A binder for this bacterial HTH arsR-type domain-containing protein faces a mixed chemical problem. The site is largely helical, with leucine and methionine side chains lying among charged and polar ones. A nanobody has to cover nonpolar surface without stranding polar groups that would otherwise face water. All structures and binding effects here come from computation, and none has been tested by experiment.

Target sequence: MHAQVCSVLSNAKRLEIIGLLREGEKTAGDLTKEMGIPKANVSQQLTVLRDKGILTSRREGRRIYYRLSFPKMLKAYDLLRQVLLERLQEQGDAAALIRGKSHE

Starting nanobody: QVKLQESGGGLVQPGESLTLSCAVSVRTFTDYLMGWYRQAPGKQREMVASILANGKTKYLDSVKGRFTVSRDNTKNTVKLQMNSLKPEDTAIYYCNAVGLKGLLPVPYWGQGTQVTVSS

Folding the sequences together gives this model.
């Protein structure tokens, strides 16, 4: 149901995981390095996404690899990103609009 | 990591042209809203031009018709063609990328390239 998809779309860390899996499967360790947050947090998000059926996993030796269950999810993800970036562009100086929070 | 490197700045006479280029080191270039900003001494940084992955552009009113932003999504480059340059265009020009970390917009900056239009 779309409630599960909406839950994914409303969580920044889950969206980041979906984007990182575009090119193929990754381990929790890979994702932890790329996301720069504690491994326990990554593992928690992966468990939620797998329980919701958004990700699947496979074991290869000592490692667990995660992948998107439905690659078409990337189309929804990409459309959302496009909408958000378009809104930022239309509001003018996108970098200045971000200054009110954190400038990295 | 996102790394941006500008080039093409220099000293020119009024009415001349310059092309700025920005090489972007990222995994997925089409994930980013790209832009050019400038800052003259003692002034606030201002957006000059921006371009979405689909090619939609936005310009500062004072440069419309003189400047053209473009991007090559296969070479991960952004260019700013600056025609009919005026002394008031003198500034450090910065390449900018805005991406999304989840839903959070995150800006990235190059080190800048100087453009000087003498009188």
């Amino acid at each position: 149901m779309h409630a599960q998809v909406c839950s994914v779309l409303s969580n920044a860390k889950r969206l980041e995981i979906i984007g990182l899996l575009r090119e193929g499967e990754k381990t929790a360790g890979d994702l932890t390095k790329e996301m720069g947050i504690p491994k326990a947090n990554v593992s928690q998000q992966l468990t939620v996404l797998r329980d919701k059926g958004i990700l699947t996993s496979r074991r290869e030796g000592r490692r667990i690899y995660y992948r998107l269950s439905f690659p078409k999810m990337l189309k929804a993800y990409d459309l959302l990103r496009q909408v958000l970036l378009e809104r930022l562009q239309e509001q003018g100086d996108a970098a200045a609009l971000i200054r009110g929070k954190s400038h990295e | 990591q996102v790394k941006l490197q500008e080039s093409g700045g220099g000293l020119v006479q009024p009415g001349e042209s310059l092309t700025l280029s920005c090489a972007v080191s990222v995994r997925t270039f089409t994930d980013y809203l790209m832009g050019w900003y400038r800052q003259a001494p003692g002034k606030q940084r201002e957006m000059v031009a921006s371009i979405l992955a689909n090619g939609k552009t936005k310009y500062l009113d004072s440069v419309k018709g003189r400047f053209t932003v473009s991007r090559d999504n296969t070479k991960n480059t952004v260019k700013l063609q600056m025609n009919s340059l005026k002394p008031e265009d003198t500034a450090i020009y910065y390449c900018n990328a805005v991406g999304l970390k989840g839903l959070l917009p995150v800006p990235y900056w190059g080190q800048g390239t100087q453009v000087t239009v003498s009188s």

Residues are numbered sequentially along each chain, not by an antibody scheme. Every replacement is in the binder and is judged against the template, the best design so far, which is initially the starting nanobody.

What does K58S/Y108F do to binding?

Prediction: The modelled interaction is essentially unchanged. In CDR2, serine lies against the target's Gln89 as lysine does, so the long, charged side chain seems dispensable. Position 108 in CDR3 has no lasting target contact as either residue. The template stays.

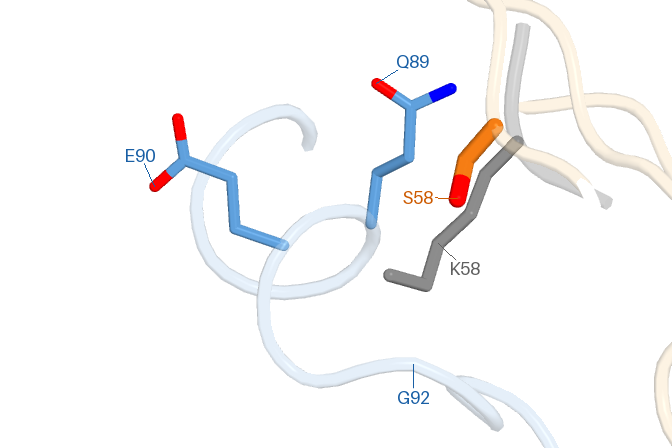
K58S near the target's Gln89, Glu90 and Gly92, with the old side chain gray, the new one orange and target residues blue. Only one of the repeated predictions is pictured each time, with dashes for its possible hydrogen bonds; the text goes by what most predictions agree on, which may be fewer bonds.

How does I51L, in CDR2, compare?

Prediction: Affinity is expected to fall sharply, and the design is dropped. Ile51 only grazes the target's Gln89, yet with leucine no reliable binding arrangement emerges. So slight a contact cannot explain this; isoleucine may instead support the shape of the loop.

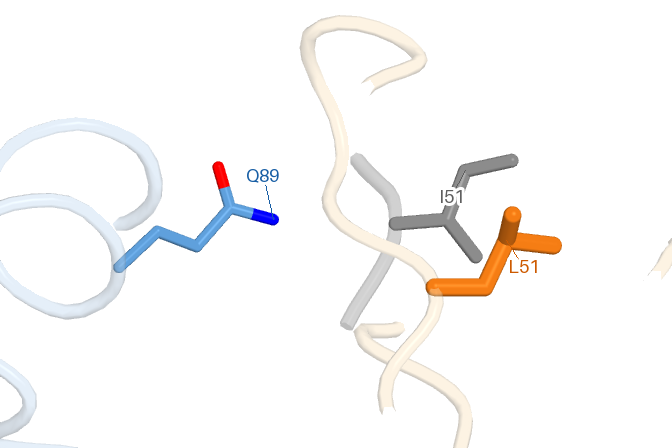
I51L beside the target's Gln89.

What follows from G102F in CDR3?

Prediction: The modelled interaction gets stronger. Glycine only brushes the target's Ala12, Leu15 and Glu16. Phenylalanine rests against Ala12, Lys13, Glu16, Met35 and Ile37, with a backbone hydrogen bond to Glu16, while the binder's Lys101 gives up its packing there. The ring probably buries nonpolar surface that glycine leaves open. This design becomes the template.

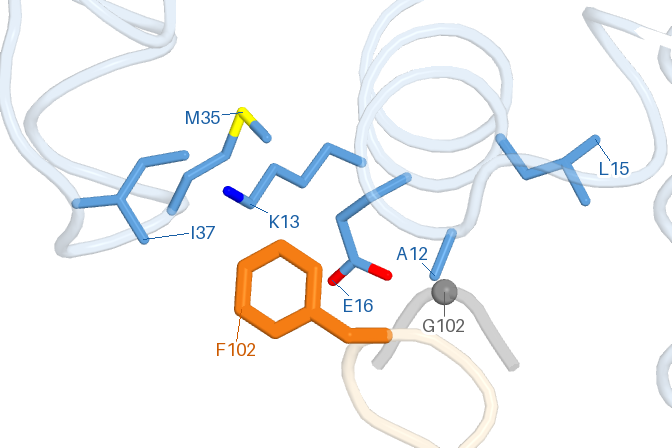
G102F among the target's Ala12, Lys13, Leu15, Glu16, Met35 and Ile37.

What is the effect of K56A/T57E in CDR2?

Prediction: Expected affinity holds steady, so the template stands. Alanine loses lysine's salt bridges to the target's Glu86 and Glu90 but keeps the backbone hydrogen bond to Gln89. Position 57 skims Gln89 either way. Exposed salt bridges often contribute little, because water competes for both charges.

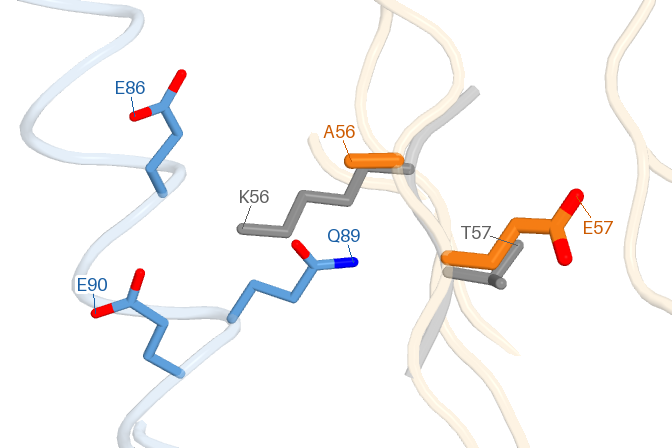
K56A/T57E near the target's Glu86, Gln89 and Glu90.

How does CDR2 respond to S50E/I51F?

Prediction: The modelled interaction gets weaker, and the pair is discarded. Ser50 hydrogen-bonds to the target's Gln89, whereas glutamate finds no stable partner. The binder repositions: Phe51 and Ala53 form backbone hydrogen bonds to Gln89, but Lys56 loses its own, and Leu52 leaves the target's Leu85 and Glu86. Either larger side chain could be disturbing the fit.

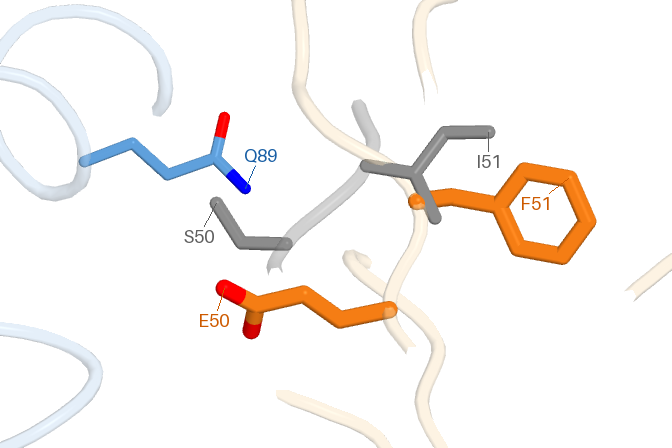
S50E/I51F beside the target's Gln89.

What happens with V98L in CDR3?

Prediction: No real change in affinity is expected. Valine lightly touches the target's Leu85, Leu88 and Ala95, while leucine settles against Leu88. The added nonpolar contact apparently offers little, and the template keeps valine.

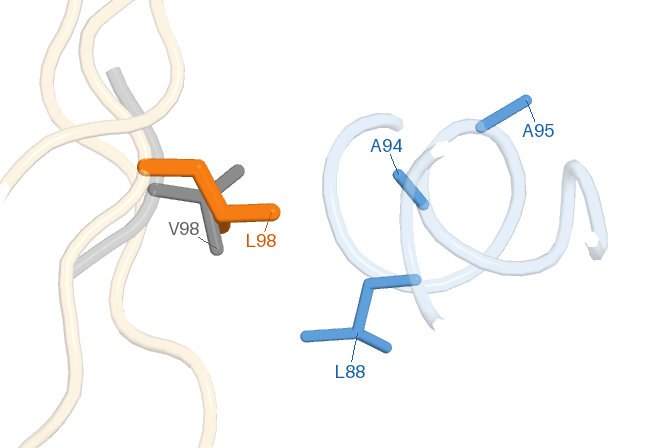
V98L near the target's Leu88, Ala94 and Ala95.

What does T28Y/L103M do?

Prediction: The pair is expected to enhance affinity. In CDR1, Thr28 has no lasting contact, but tyrosine lies against the target's Arg22 and Glu23 and hydrogen-bonds to Glu23. In CDR3, methionine keeps leucine's contacts with the target's Leu15, Leu80 and Leu84, trading Ala12 for Tyr77 and Arg81. The binder's Asp31 also gains a salt bridge to Arg22, while its Phe102 leaves Ile37.

Tyrosine's reach and methionine's flexibility are both plausible causes, and their shares cannot be separated. Both enter the template.

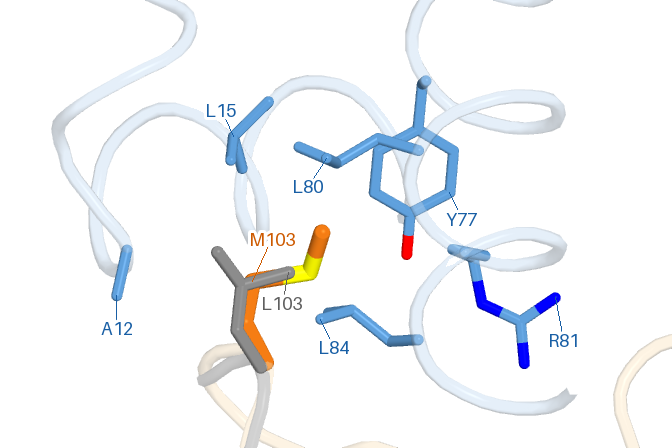
L103M among the target's Ala12, Leu15, Tyr77, Leu80, Arg81 and Leu84.

How does N54R/P107H fare?

Prediction: Modelled binding stays level. In CDR2, arginine turns a faint contact with the target's Glu86 into a salt bridge. In CDR3, histidine meets the target's Ala96 and Gly100, where proline grazes Leu97 and Lys101. Losses elsewhere, including the hydrogen bond from the binder's Tyr28, may offset these gains. Neither replacement is kept.

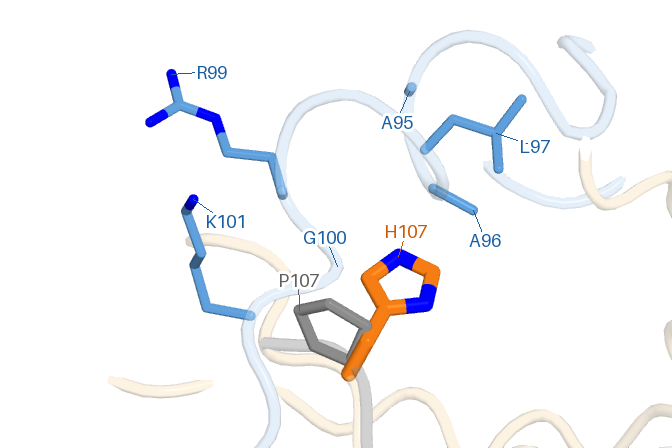
P107H near the target's Ala96, Leu97, Gly100 and Lys101.

What about L100Y in CDR3?

Prediction: This replacement is expected to reduce affinity. Leu100 nestles against the target's Arg81, Leu84 and Leu85, while tyrosine holds only the leucines. The binder's Asp31 and Met103 also lose contacts with Arg81. A rigid ring with a polar tip may fit this spot less well than leucine, which stays.

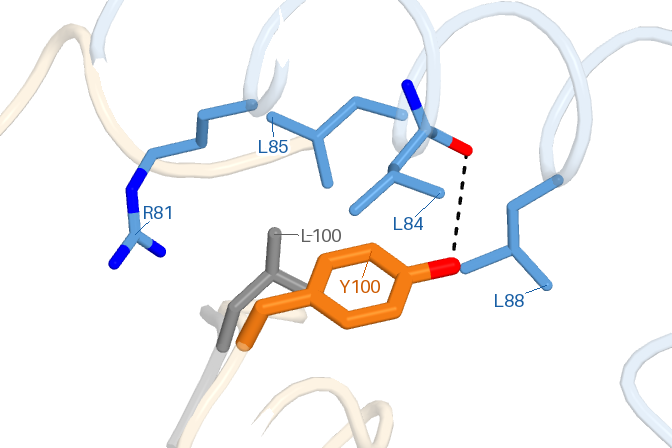
L100Y beside the target's Arg81, Leu84, Leu85 and Leu88.

What changes with L33I/S50T?

Prediction: Computed affinity hardly moves, and the template is retained. In CDR1, isoleucine contacts the target's Leu85 instead of Leu88 and Gln89. Thr50 keeps a hydrogen bond to Gln89, though serine's backbone bond is lost. Both replacements preserve the original chemistry, which may be why they are tolerated.

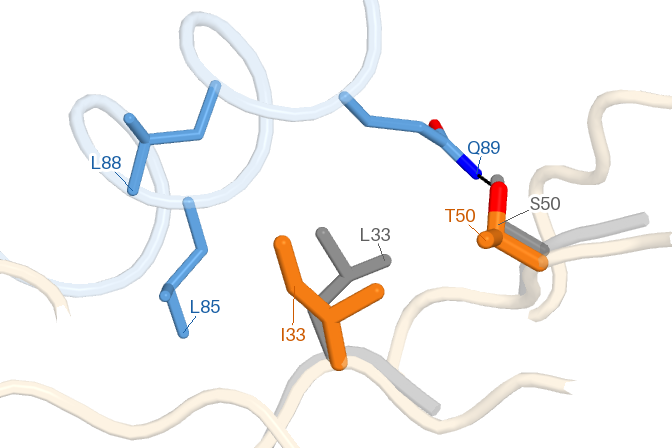
L33I/S50T near the target's Leu85, Leu88 and Gln89.

What is the outcome of R27S/L100D?

Prediction: The interaction weakens in the model, so both are set aside. Serine in CDR1 loses arginine's salt bridge to the target's Glu23. Asp100 gains one to Arg81 but abandons Leu84 and Leu85, and the binder settles differently. A charge is probably a poor substitute for leucine on this nonpolar patch, although R27S may share the blame.

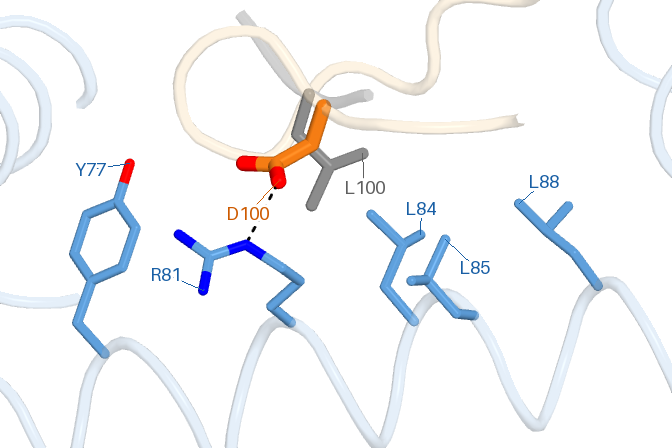
L100D near the target's Tyr77, Arg81, Leu84, Leu85 and Leu88.

What does T30D do in CDR1?

Prediction: Affinity is expected to stay much the same. Neither side chain engages the target consistently. The neighboring Asp31 loses its salt bridge to the target's Arg22, at no apparent cost. The template is unaltered.

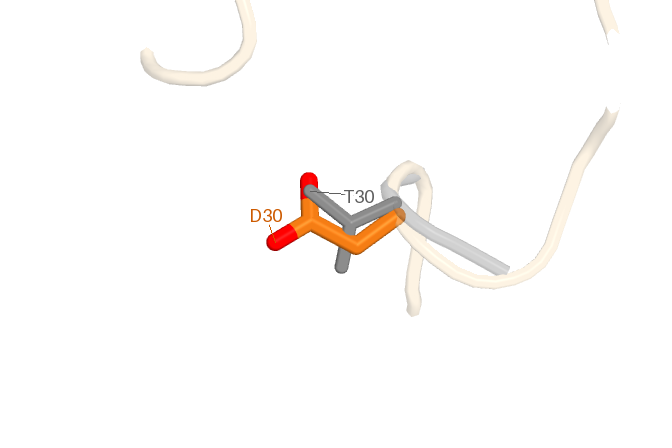
T30D, with no target residue near enough to show.

How does L33F/F102L compare?

Prediction: Modelled binding gets weaker, and the design is not adopted. Phe33 adds the target's Leu85 to leucine's contacts with Leu88 and Gln89. Leu102 keeps the target's Lys13 and Glu16 but loses Ala12 and Met35. Reduced coverage at 102 would fit the earlier predicted gain from G102F, though crowding at 33 cannot be excluded.

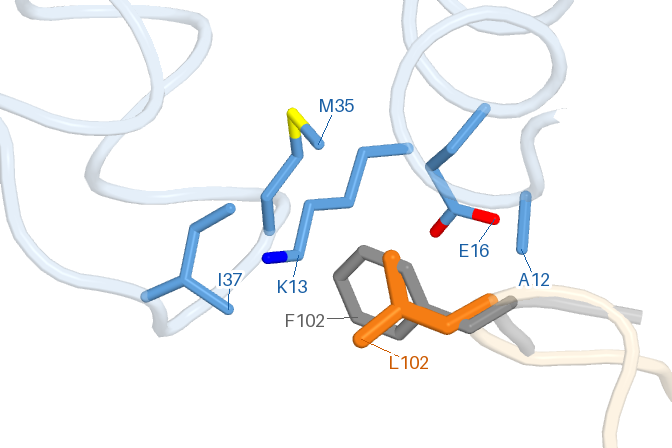
F102L among the target's Ala12, Lys13, Glu16, Met35 and Ile37.

What follows from K56H/P107V?

Prediction: The computed interaction is comparable to the template's, and neither replacement is kept. His56 loses the salt bridge to the target's Glu90 while preserving the backbone hydrogen bond to Gln89, again suggesting that this charge is optional. Val107 exchanges proline's faint contacts for the target's Ala95 and Ile98, with no evident benefit.

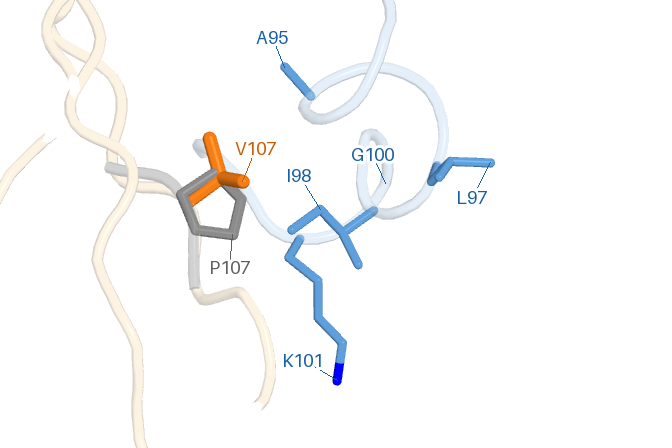
P107V near the target's Ala95, Leu97, Ile98, Gly100 and Lys101.

What happens with L33V/L52S?

Prediction: Lower affinity is expected. Val33 keeps the target's Gln89 and swaps Leu88 for Leu85. In CDR2, Leu52 covers the target's Leu85, Glu86 and Gln89, whereas serine merely brushes Gln89. Losing that nonpolar cover is a likely cause, but both side chains shrink together, so neither is isolated. The template keeps both leucines.

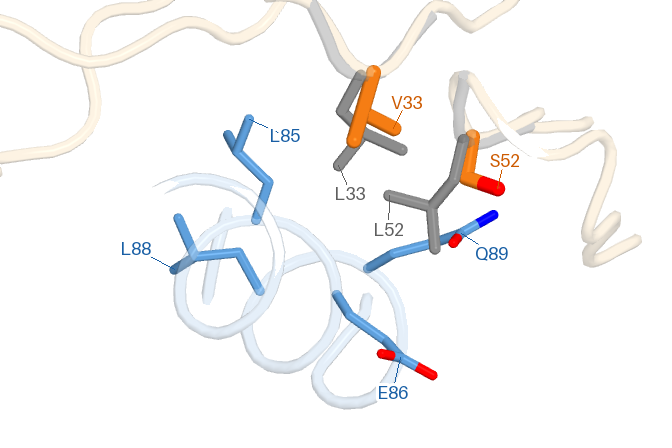
L33V/L52S near the target's Leu85, Glu86, Leu88 and Gln89.

How does R27K/V98T fare?

Prediction: The model shows no meaningful difference in binding. Lysine preserves the salt bridge to the target's Glu23, and threonine, shaped much like valine, still rests against Leu88. The template carries on as it is.

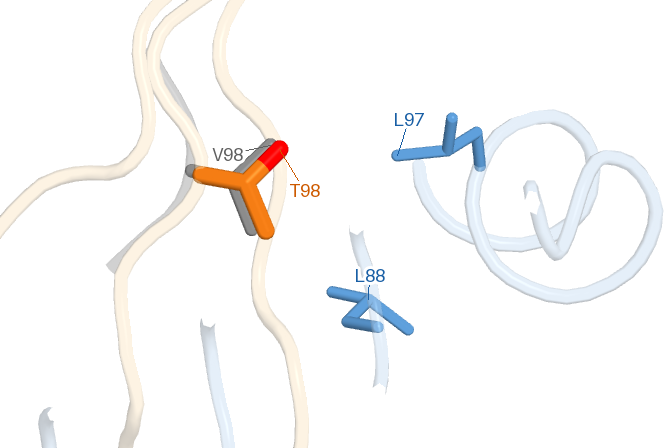
V98T beside the target's Leu88 and Leu97.

What does N54R do alone?

Prediction: Expected affinity is about equal to the template's, so Asn54 stays. The salt bridge to the target's Glu86 forms again, while the binder's Asp31 and Met103 lose contacts with Arg81. This charge pair seems to bring no net gain.

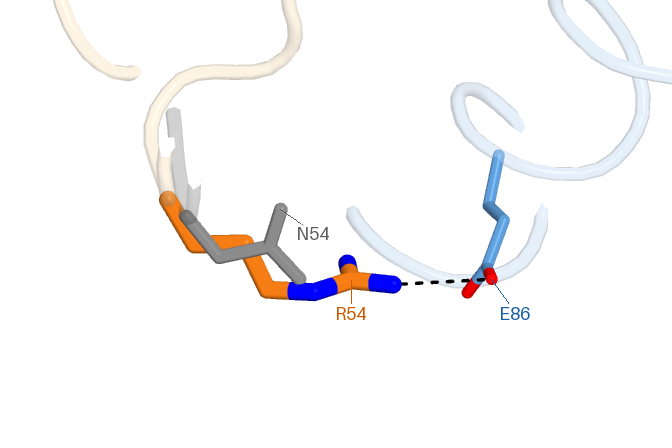
N54R beside the target's Glu86.

And P107H alone?

Prediction: The modelled interaction is neither stronger nor weaker, and proline stays. Histidine now lies against the target's Ala94 and Leu97, different partners from those it has alongside N54R. Such variable contacts suggest that this end of the target offers no well-defined pocket.

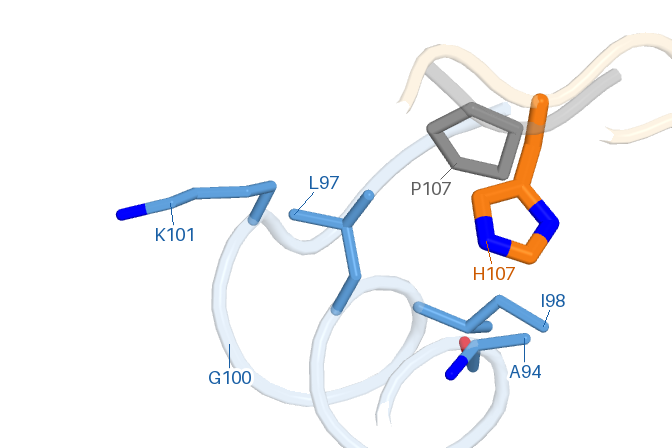
P107H near the target's Ala94, Leu97, Ile98, Gly100 and Lys101.

What is the effect of L52F?

Prediction: Computed binding is little affected, so the template is unchanged. Phenylalanine retains the target's Leu85 and Glu86 and trades Gln89 for Gln82. The binder's framework Tyr37 gains hydrogen bonds around the target's Asp93, while other contacts lapse. Either large nonpolar residue seems adequate at 52.

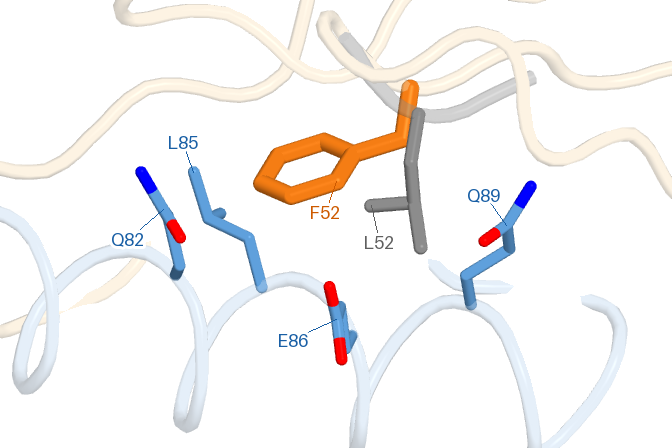
L52F among the target's Gln82, Leu85, Glu86 and Gln89.

The best design overall carries T28Y/G102F/L103M. It is predicted to bind far more strongly than the starting nanobody, with moderate confidence in the modelled interface.

Final nanobody: QVKLQESGGGLVQPGESLTLSCAVSVRYFTDYLMGWYRQAPGKQREMVASILANGKTKYLDSVKGRFTVSRDNTKNTVKLQMNSLKPEDTAIYYCNAVGLKFMLPVPYWGQGTQVTVSS

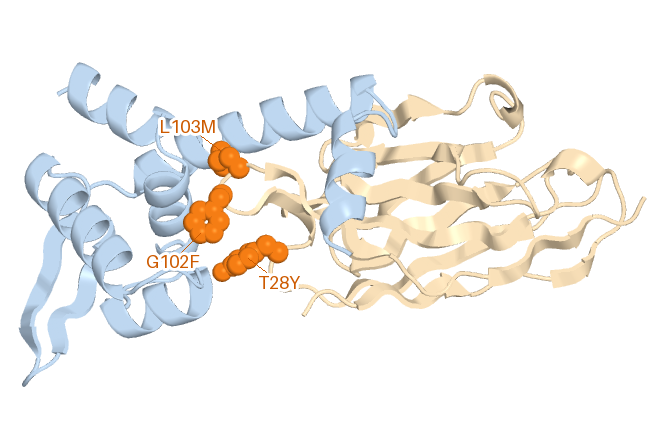
The final complex, with the target pale blue, the binder pale orange and side chains that differ from the start as orange spheres.

For this target, the predictions favor nonpolar coverage from CDR3: an aromatic ring at 102 against the target's Ala12, Lys13, Glu16 and Met35, and leucine at 100 over its Arg81, Leu84 and Leu85. They also favor, as a pair, Met103 against the target's Leu15 and the helix from Tyr77 to Leu84, and Tyr28 at its Arg22 and Glu23. Around the target's Leu85 and Gln89, they support leucine or isoleucine at binder position 33, leucine or phenylalanine at 52, a small hydroxyl side chain at 50, and leaving Ile51 alone.

The predictions argue most strongly against leucine at 51, and also against tyrosine at 100. Combinations that place a charge at 50 or 100, or shrink 52 or 102, are likewise expected to reduce affinity. Salt bridges from 54 or 56, and extra contacts from 98 or 107, offer little modelled benefit.